Biochemist: The target is a DUF2203 domain-containing protein from a DPANN group archaeon.

Target sequence: MAKKFLTLKEARELLPLVEERMERMLKLRNALDLLESVNSVHEDNYYMLQEYIMRSRRKHKLLYLFYKELAELMVHGAIVKDLESGLVDFCSYHKGKEILLCWKLGEEGITHWHNIDEGFTGRQPIAELEADEFDVHC

Starting binder: DKKLSEEEKEELKEEILEKAREKLEEAGQDPEEIIERIEEELDKGLKNLNVSADVEVNIDIFIGVHDGKVYIDVEALVLDLQGEQLKKDYLEAQ

The two are predicted to dock like this:
Amino acid sequence: MAKKFLTLKEARELLPLVEERMERMLKLRNALDLLESVNSVHEDNYYMLQEYIMRSRRKHKLLYLFYKELAELMVHGAIVKDLESGLVDFCSYHKGKEILLCWKLGEEGITHWHNIDEGFTGRQPIAELEADEFDVHC
Amino acid sequence: DKKLSEEEKEELKEEILEKAREKLEEAGQDPEEIIERIEEELDKGLKNLNVSADVEVNIDIFIGVHDGKVYIDVEALVLDLQGEQLKKDYLEAQ
Repeated sequence: MAKKFLTLKEARELLPLVEERMERMLKLRNALDLLESVNSVHEDNYYMLQEYIMRSRRKHKLLYLFYKELAELMVHGAIVKDLESGLVDFCSYHKGKEILLCWKLGEEGITHWHNIDEGFTGRQPIAELEADEFDVHC
Repeated sequence: DKKLSEEEKEELKEEILEKAREKLEEAGQDPEEIIERIEEELDKGLKNLNVSADVEVNIDIFIGVHDGKVYIDVEALVLDLQGEQLKKDYLEAQ
């Protein structure tokens, strides 16, 4: 699957949908964690076997829905870097150079970027990108 | 990257049916009628399955036997395969 590249404007327009899906993924993860936190002893009666089967079905349904949300984000150009901290990158270009637009769940908009070989700790304000002479005069 | 061919889907179906038959026979059940119903469900569940041939599944966790009764959760098995494929697609796209 080829990477989808977005302009800053396109990424900002997509952001409300990205935020909604990220929140759904966190809820799905919480539901999975709760389901796995229940100690289940397989017993030799019919009722307990049916309960085990229904729990297994719910687990696999939740996993499927989780990865379906993740796949939908990728198709639209949003790359989930870390769900727990809510980190999302968007492939973009600035003056012919590939960059990653960087957003964290809870931030009001996309205001940072970093190089493709960097992560959250290397992110810089987009305002500096516009004033920075990073772009080649070549 | 190669998706399951129709022949490979048939092989998967036969593997599942073989395991189900073994469990039914161990439970002292005549497998024929139950296996026929399982086959119908597998045909429906595998019909539109679009997953890589290297996606693994543990068939045994979807087959339950208790007190002479056999239960197979074809829906959960298909969901597991589909989820593993989506996970694989995500990891390859990073």

Structural biologist: The structures are generated by computer, and every binding effect is predicted from them rather than measured.

Biochemist: Take E to R at binder position 75 with L to M at 86. Which way does predicted binding move?

Structural biologist: Downward, so neither is kept. Both sit in the binder's third helix. Neither this variant nor the starting design has a reliable placement on the target, so contacts cannot explain the decline.

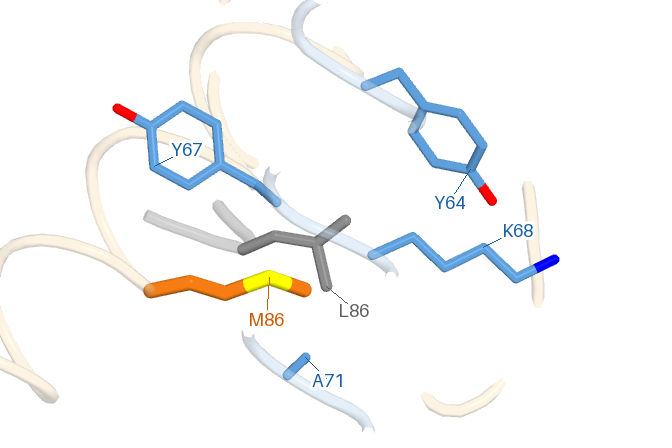
L to M at position 86, with the old side chain gray, the new one orange, and target Y64, Y67, K68 and A71 blue. In every panel, a dashed line is a polar contact in that particular model; only those that persist from model to model count as bonds in the text.

Biochemist: Is predicted binding diminished by G to H at position 64?

Structural biologist: No, it is greatly enhanced, and this becomes the best design so far. The binder now settles into a definite position, with H64, in its first strand, resting against target Y52 and I53. Glycine has no side chain, so the ring probably supplies a missing foothold on this hydrophobic patch. Replacing glycine may also steady the strand.

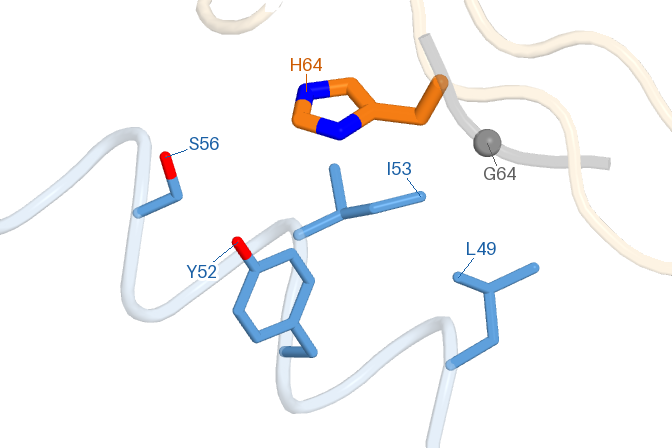
G to H at position 64, with target L49, Y52, I53 and S56.

Biochemist: Is weaker binding predicted with Q to H at 82, L to I at 86 and A to V at 93?

Structural biologist: Yes, it is predicted to be far weaker, and all are discarded. Along the binder's third helix, Q82 lies against target Y64, L86 against target Y64, Y67 and K68, and A93 against target M74. The variant has no dependable placement. Isoleucine and valine branch near the backbone and may fit this helix poorly, but no single substitution can be blamed.

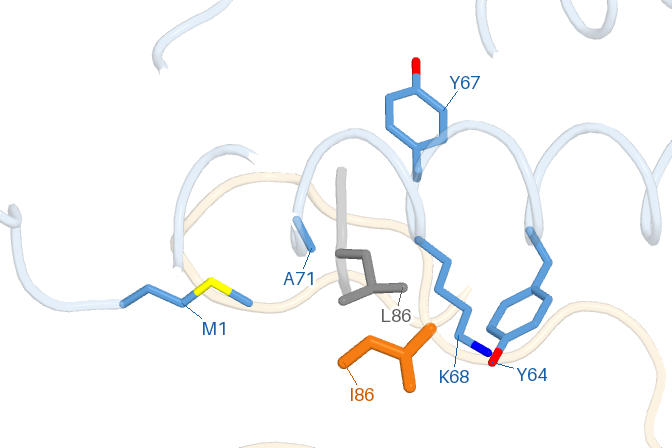
L to I at position 86, overlaid on the earlier pose, with target Y64, Y67, K68 and A71.

Biochemist: What direction is predicted for K to E at 69 with L to I at 79?

Structural biologist: Sharply downward, so we keep neither. Binder K69, in the second strand, has no lasting target contact, whereas L79, in the third helix, meets target K61 and Y64. The variant cannot be placed with confidence. Altered packing at 79 is a plausible cause, though the charge reversal could also matter.

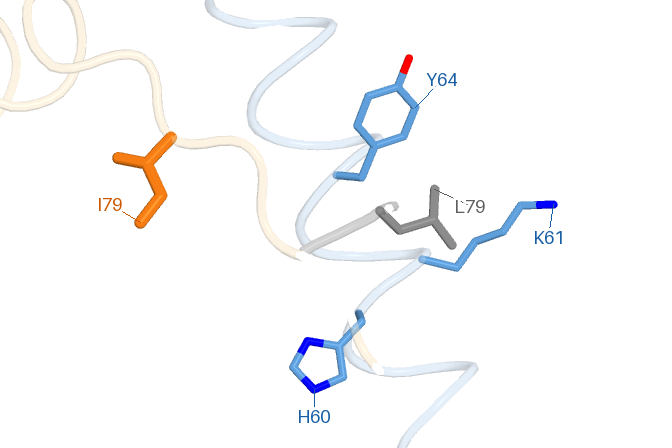
L to I at position 79, overlaid on the earlier pose, with target H60, K61 and Y64.

Biochemist: Does D to E at 73 diminish predicted binding?

Structural biologist: Yes, severely, and aspartate stays. From a binder loop, D73 forms a salt bridge with target R57. Glutamate keeps the charge but reaches farther, and the binding arrangement becomes uncertain. This particular design may depend on the shorter side chain's geometry.

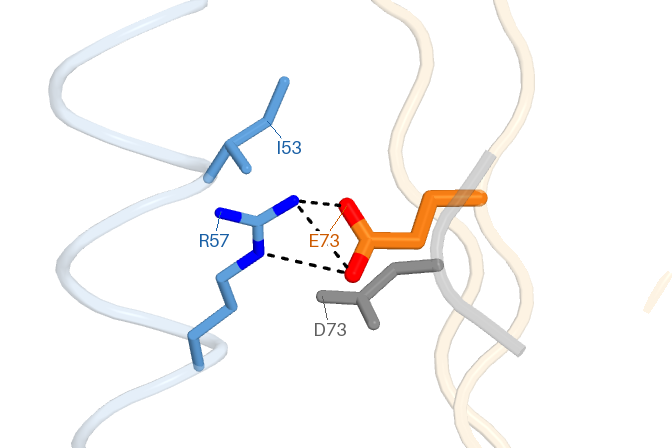
D to E at position 73, with target I53 and R57.

Biochemist: Is the variant with I to K at 61, L to F at 79 and D to N at 80 predicted to bind less well?

Structural biologist: No, better binding is expected, and all three are carried forward. Binder F79 retains leucine's contacts with target K61 and Y64 and also reaches target H60. N80 adds a hydrogen bond to that histidine, which aspartate only leaned against. Elsewhere, binder F62 gains contact with target H60, binder H64 with target L49, and binder A76 with target R57.

There is a possible cost: in the binder's loop, position 61 gives up its contact with target H60 and puts a positive charge near target K59. The closer packing may outweigh this, but the credit belongs to the combination.

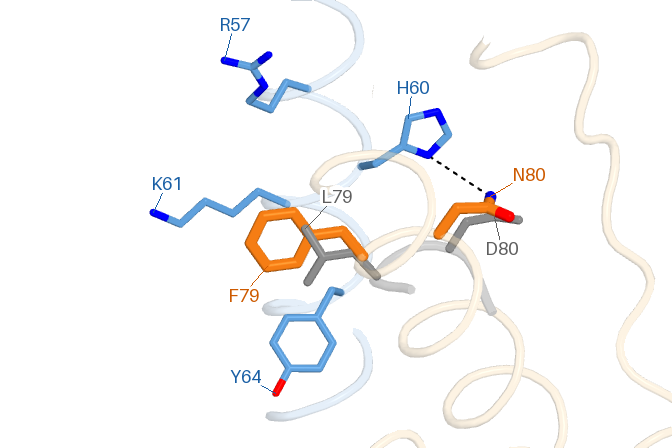
L to F at position 79 and D to N at 80, with target R57, H60, K61 and Y64.

Biochemist: Which way does the prediction go for H to E at 64?

Structural biologist: Downward, so histidine remains. It touches target L49, Y52 and I53, while glutamate holds only Y52. A flexible, charged side chain probably covers those nonpolar surfaces less well than a ring.

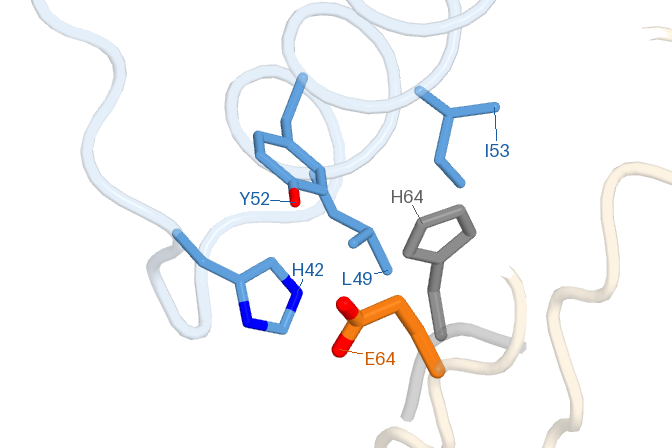
H to E at position 64, with target L49, Y52 and I53.

Biochemist: Is modelled binding diminished by F to E at 79?

Structural biologist: Yes, drastically, and F79 is retained. Its packing against target H60, K61 and Y64 gives way to no reliable placement at all. An acid might seem suited to a nearby lysine, but this site appears to prefer hydrophobic bulk against the rings and the lysine's carbon chain.

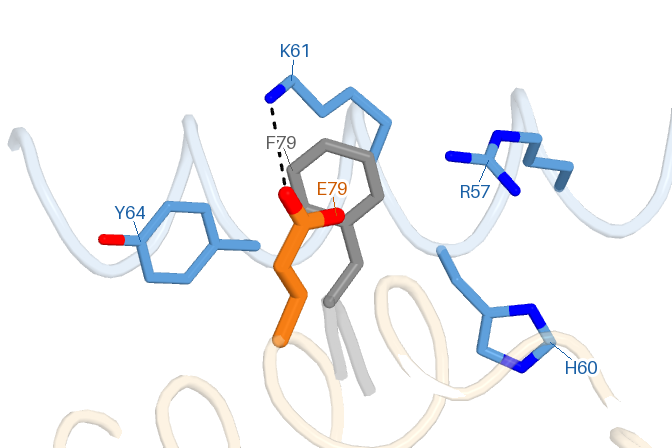
F to E at position 79, with target R57, H60, K61 and Y64.

Biochemist: Would one anticipate a drop in predicted binding from D to E at 73, now with E to K at 84?

Structural biologist: No, comparable binding is predicted, and the best design so far stands. Binder E73 trades the salt bridge with target R57 for packing on target I53 and a hydrogen bond to target S56, while binder A76 loses touch with R57. Position 84, in the third helix, has no persistent contact either way. Glutamate may be tolerable now because the surrounding interface has changed, although K84 could contribute.

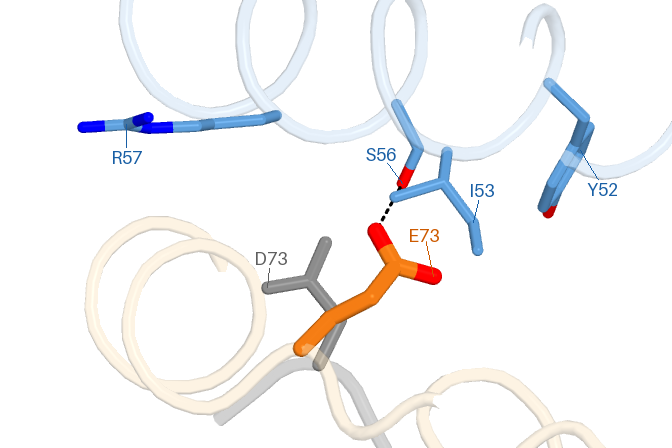
D to E at position 73, with target Y52, I53, S56 and R57.

Biochemist: And the predicted direction for D to L at 89?

Structural biologist: Essentially no change, so it is not adopted. In the binder's third helix, aspartate makes no sustained contact and leucine merely grazes target M1 and M74. It probably buries too little surface to help.

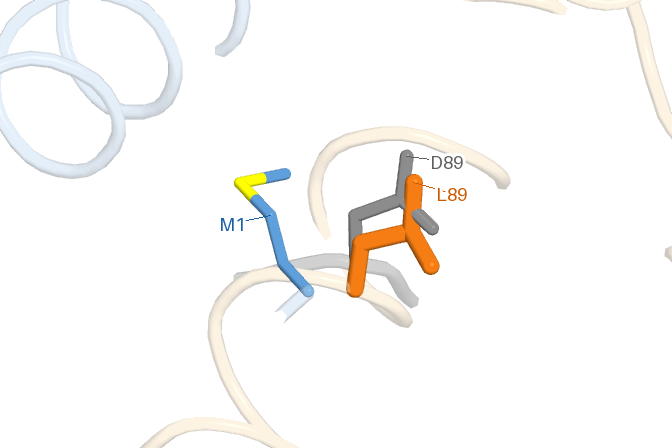
D to L at position 89, with target M1.

Biochemist: Does F to Y at 62 reduce predicted binding?

Structural biologist: Yes, and phenylalanine stays. Both rings reach from a binder loop to target H60, and tyrosine even adds a hydrogen bond to it. The contacts don't explain the loss, though the bond may not repay the cost of stripping water from the hydroxyl.

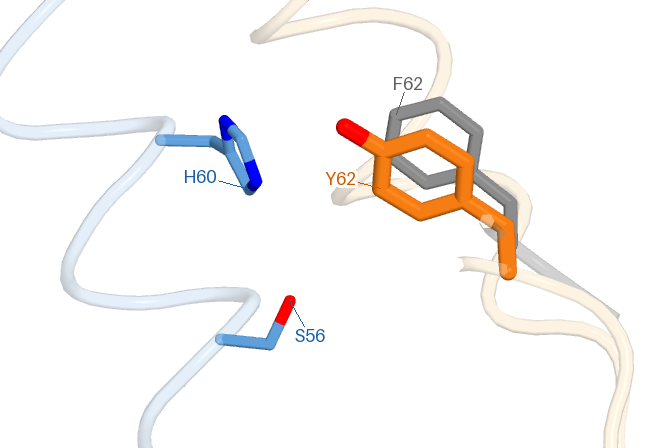
F to Y at position 62, with target S56 and H60.

Biochemist: Would L to I at 12 with H to K at 66 be expected to bind less well?

Structural biologist: Yes, weaker binding is predicted, and both are dropped. Position 12, in the binder's first helix, has no regular target contact with either residue. In the first strand, H66 touches target Y46 and L49, but lysine keeps only L49. Losing the contact between rings may matter, though an effect of I12 on the fold is possible.

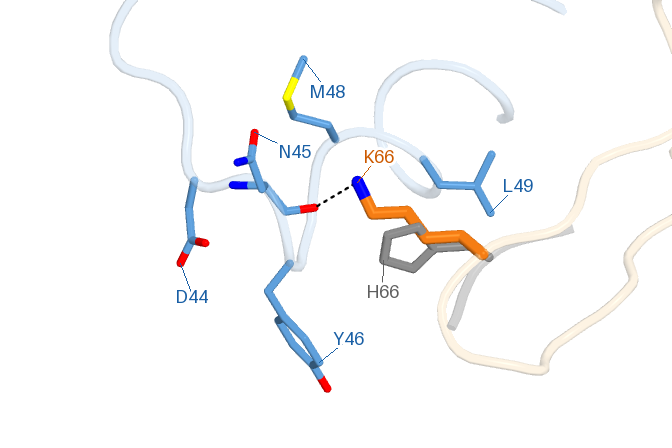
H to K at position 66, with target Y46 and L49.

Biochemist: Where does predicted binding go with E to Y at 75, N to Q at 80 and Y to F at 90?

Structural biologist: Steeply downward, so none is kept. These third-helix positions preserve their packing but shed polar interactions. Binder 75 loses its salt bridge with target R57, and 80 its hydrogen bond to target H60. F90 still meets target L70 and M74 but lacks the hydroxyl that bonds to the backbone of target V80. Their separate costs are unknown.

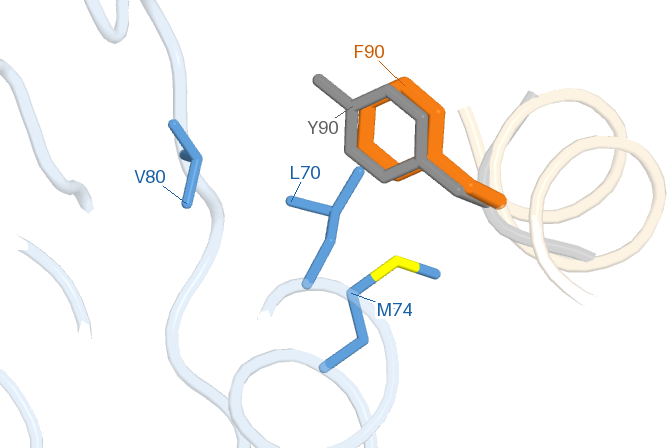
Y to F at position 90, with target L70, M74 and V80.

Biochemist: Is predicted binding diminished by H to K at 64, N to R at 80 and L to S at 86?

Structural biologist: Yes, greatly, and all are set aside. Binder K64 keeps target L49 and Y52 but misses I53. R80 touches target H60 without the hydrogen bond. The small, polar S86 reaches only target Y67, leaving target Y64 and K68. Together they seem to loosen the interface along its length.

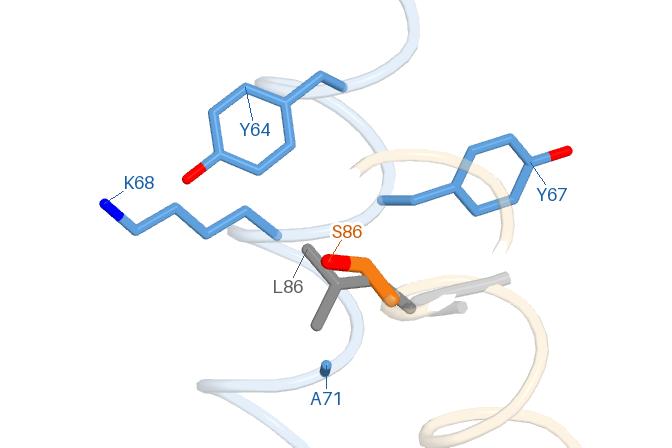
L to S at position 86, with target Y64, Y67, K68 and A71.

Biochemist: Is weaker binding predicted with F to Q at 62 and N to T at 80?

Structural biologist: Yes, the modelled binding is much weaker, so neither is retained. Binder T80 still packs against target H60 and hydrogen-bonds to it, but Q62 hardly reaches it, and binder E75 loses its packing on target R57. The hydrogen bond alone is apparently insufficient. The missing ring may be responsible, as may threonine's poorer fit to a helix.

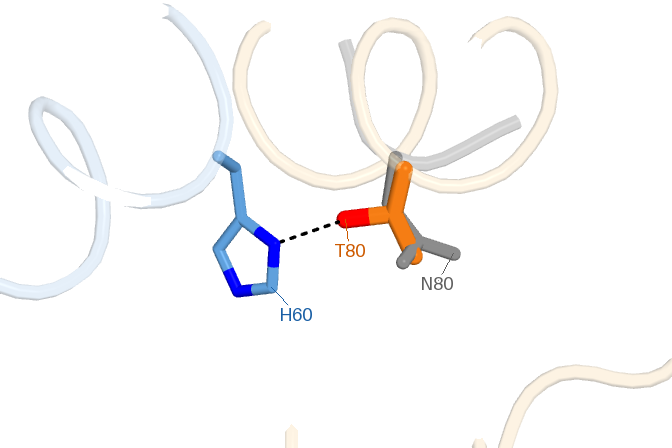
N to T at position 80, with target H60.

Biochemist: Which direction is predicted for E to Q at 75 with Y to W at 90?

Structural biologist: Upward, and both are carried forward. Binder Q75 stays against target R57 without the salt bridge, so that bridge appears dispensable here. W90 preserves the packing on target L70 and M74 and the hydrogen bond to the backbone of target V80. Its larger ring may fill the site better while still offering a donor, but neither substitution is tested alone.

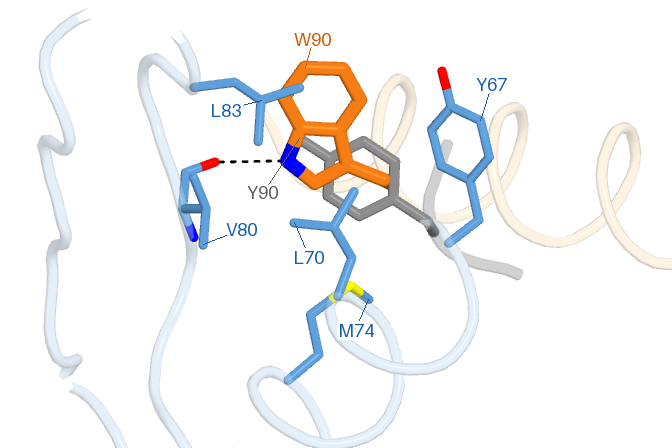
Y to W at position 90, with target L70, M74 and V80.

Biochemist: Which design is best overall?

Structural biologist: That one, with a confidently modelled interface and far better predicted binding than the start.

Final binder: DKKLSEEEKEELKEEILEKAREKLEEAGQDPEEIIERIEEELDKGLKNLNVSADVEVNIDKFIHVHDGKVYIDVQALVFNLQGEQLKKDWLEAQ

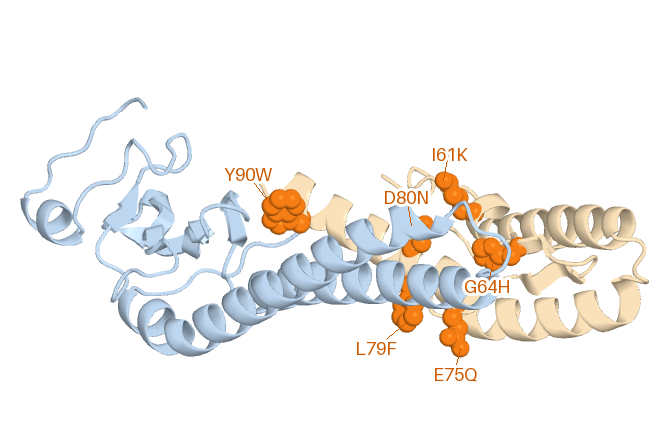
The whole final complex, with the target pale blue, the binder pale orange and the changed side chains as orange spheres.

Biochemist: What does this target want from a binder?

Structural biologist: The predictions favor rings and hydrophobic side chains along its helical surface. Binder H64 covers target L49, Y52 and I53, supported by binder H66 and Y71. Binder F62 and F79 meet target H60, and binder L86 lies against target Y64, Y67 and K68. Of these, only the histidine at 64 is shown to improve the prediction on its own.

They also favor well-placed polar partners: binder D73 for target R57, N80 for target H60, and a large aromatic donor at 90 for the backbone of target V80. Avoid glycine at binder position 64, acids at 64 or 79, and tyrosine at 62. Evidence from combined substitutions also cautions against lysine at 64 or 66, isoleucine at 79 or 86, and serine at 86.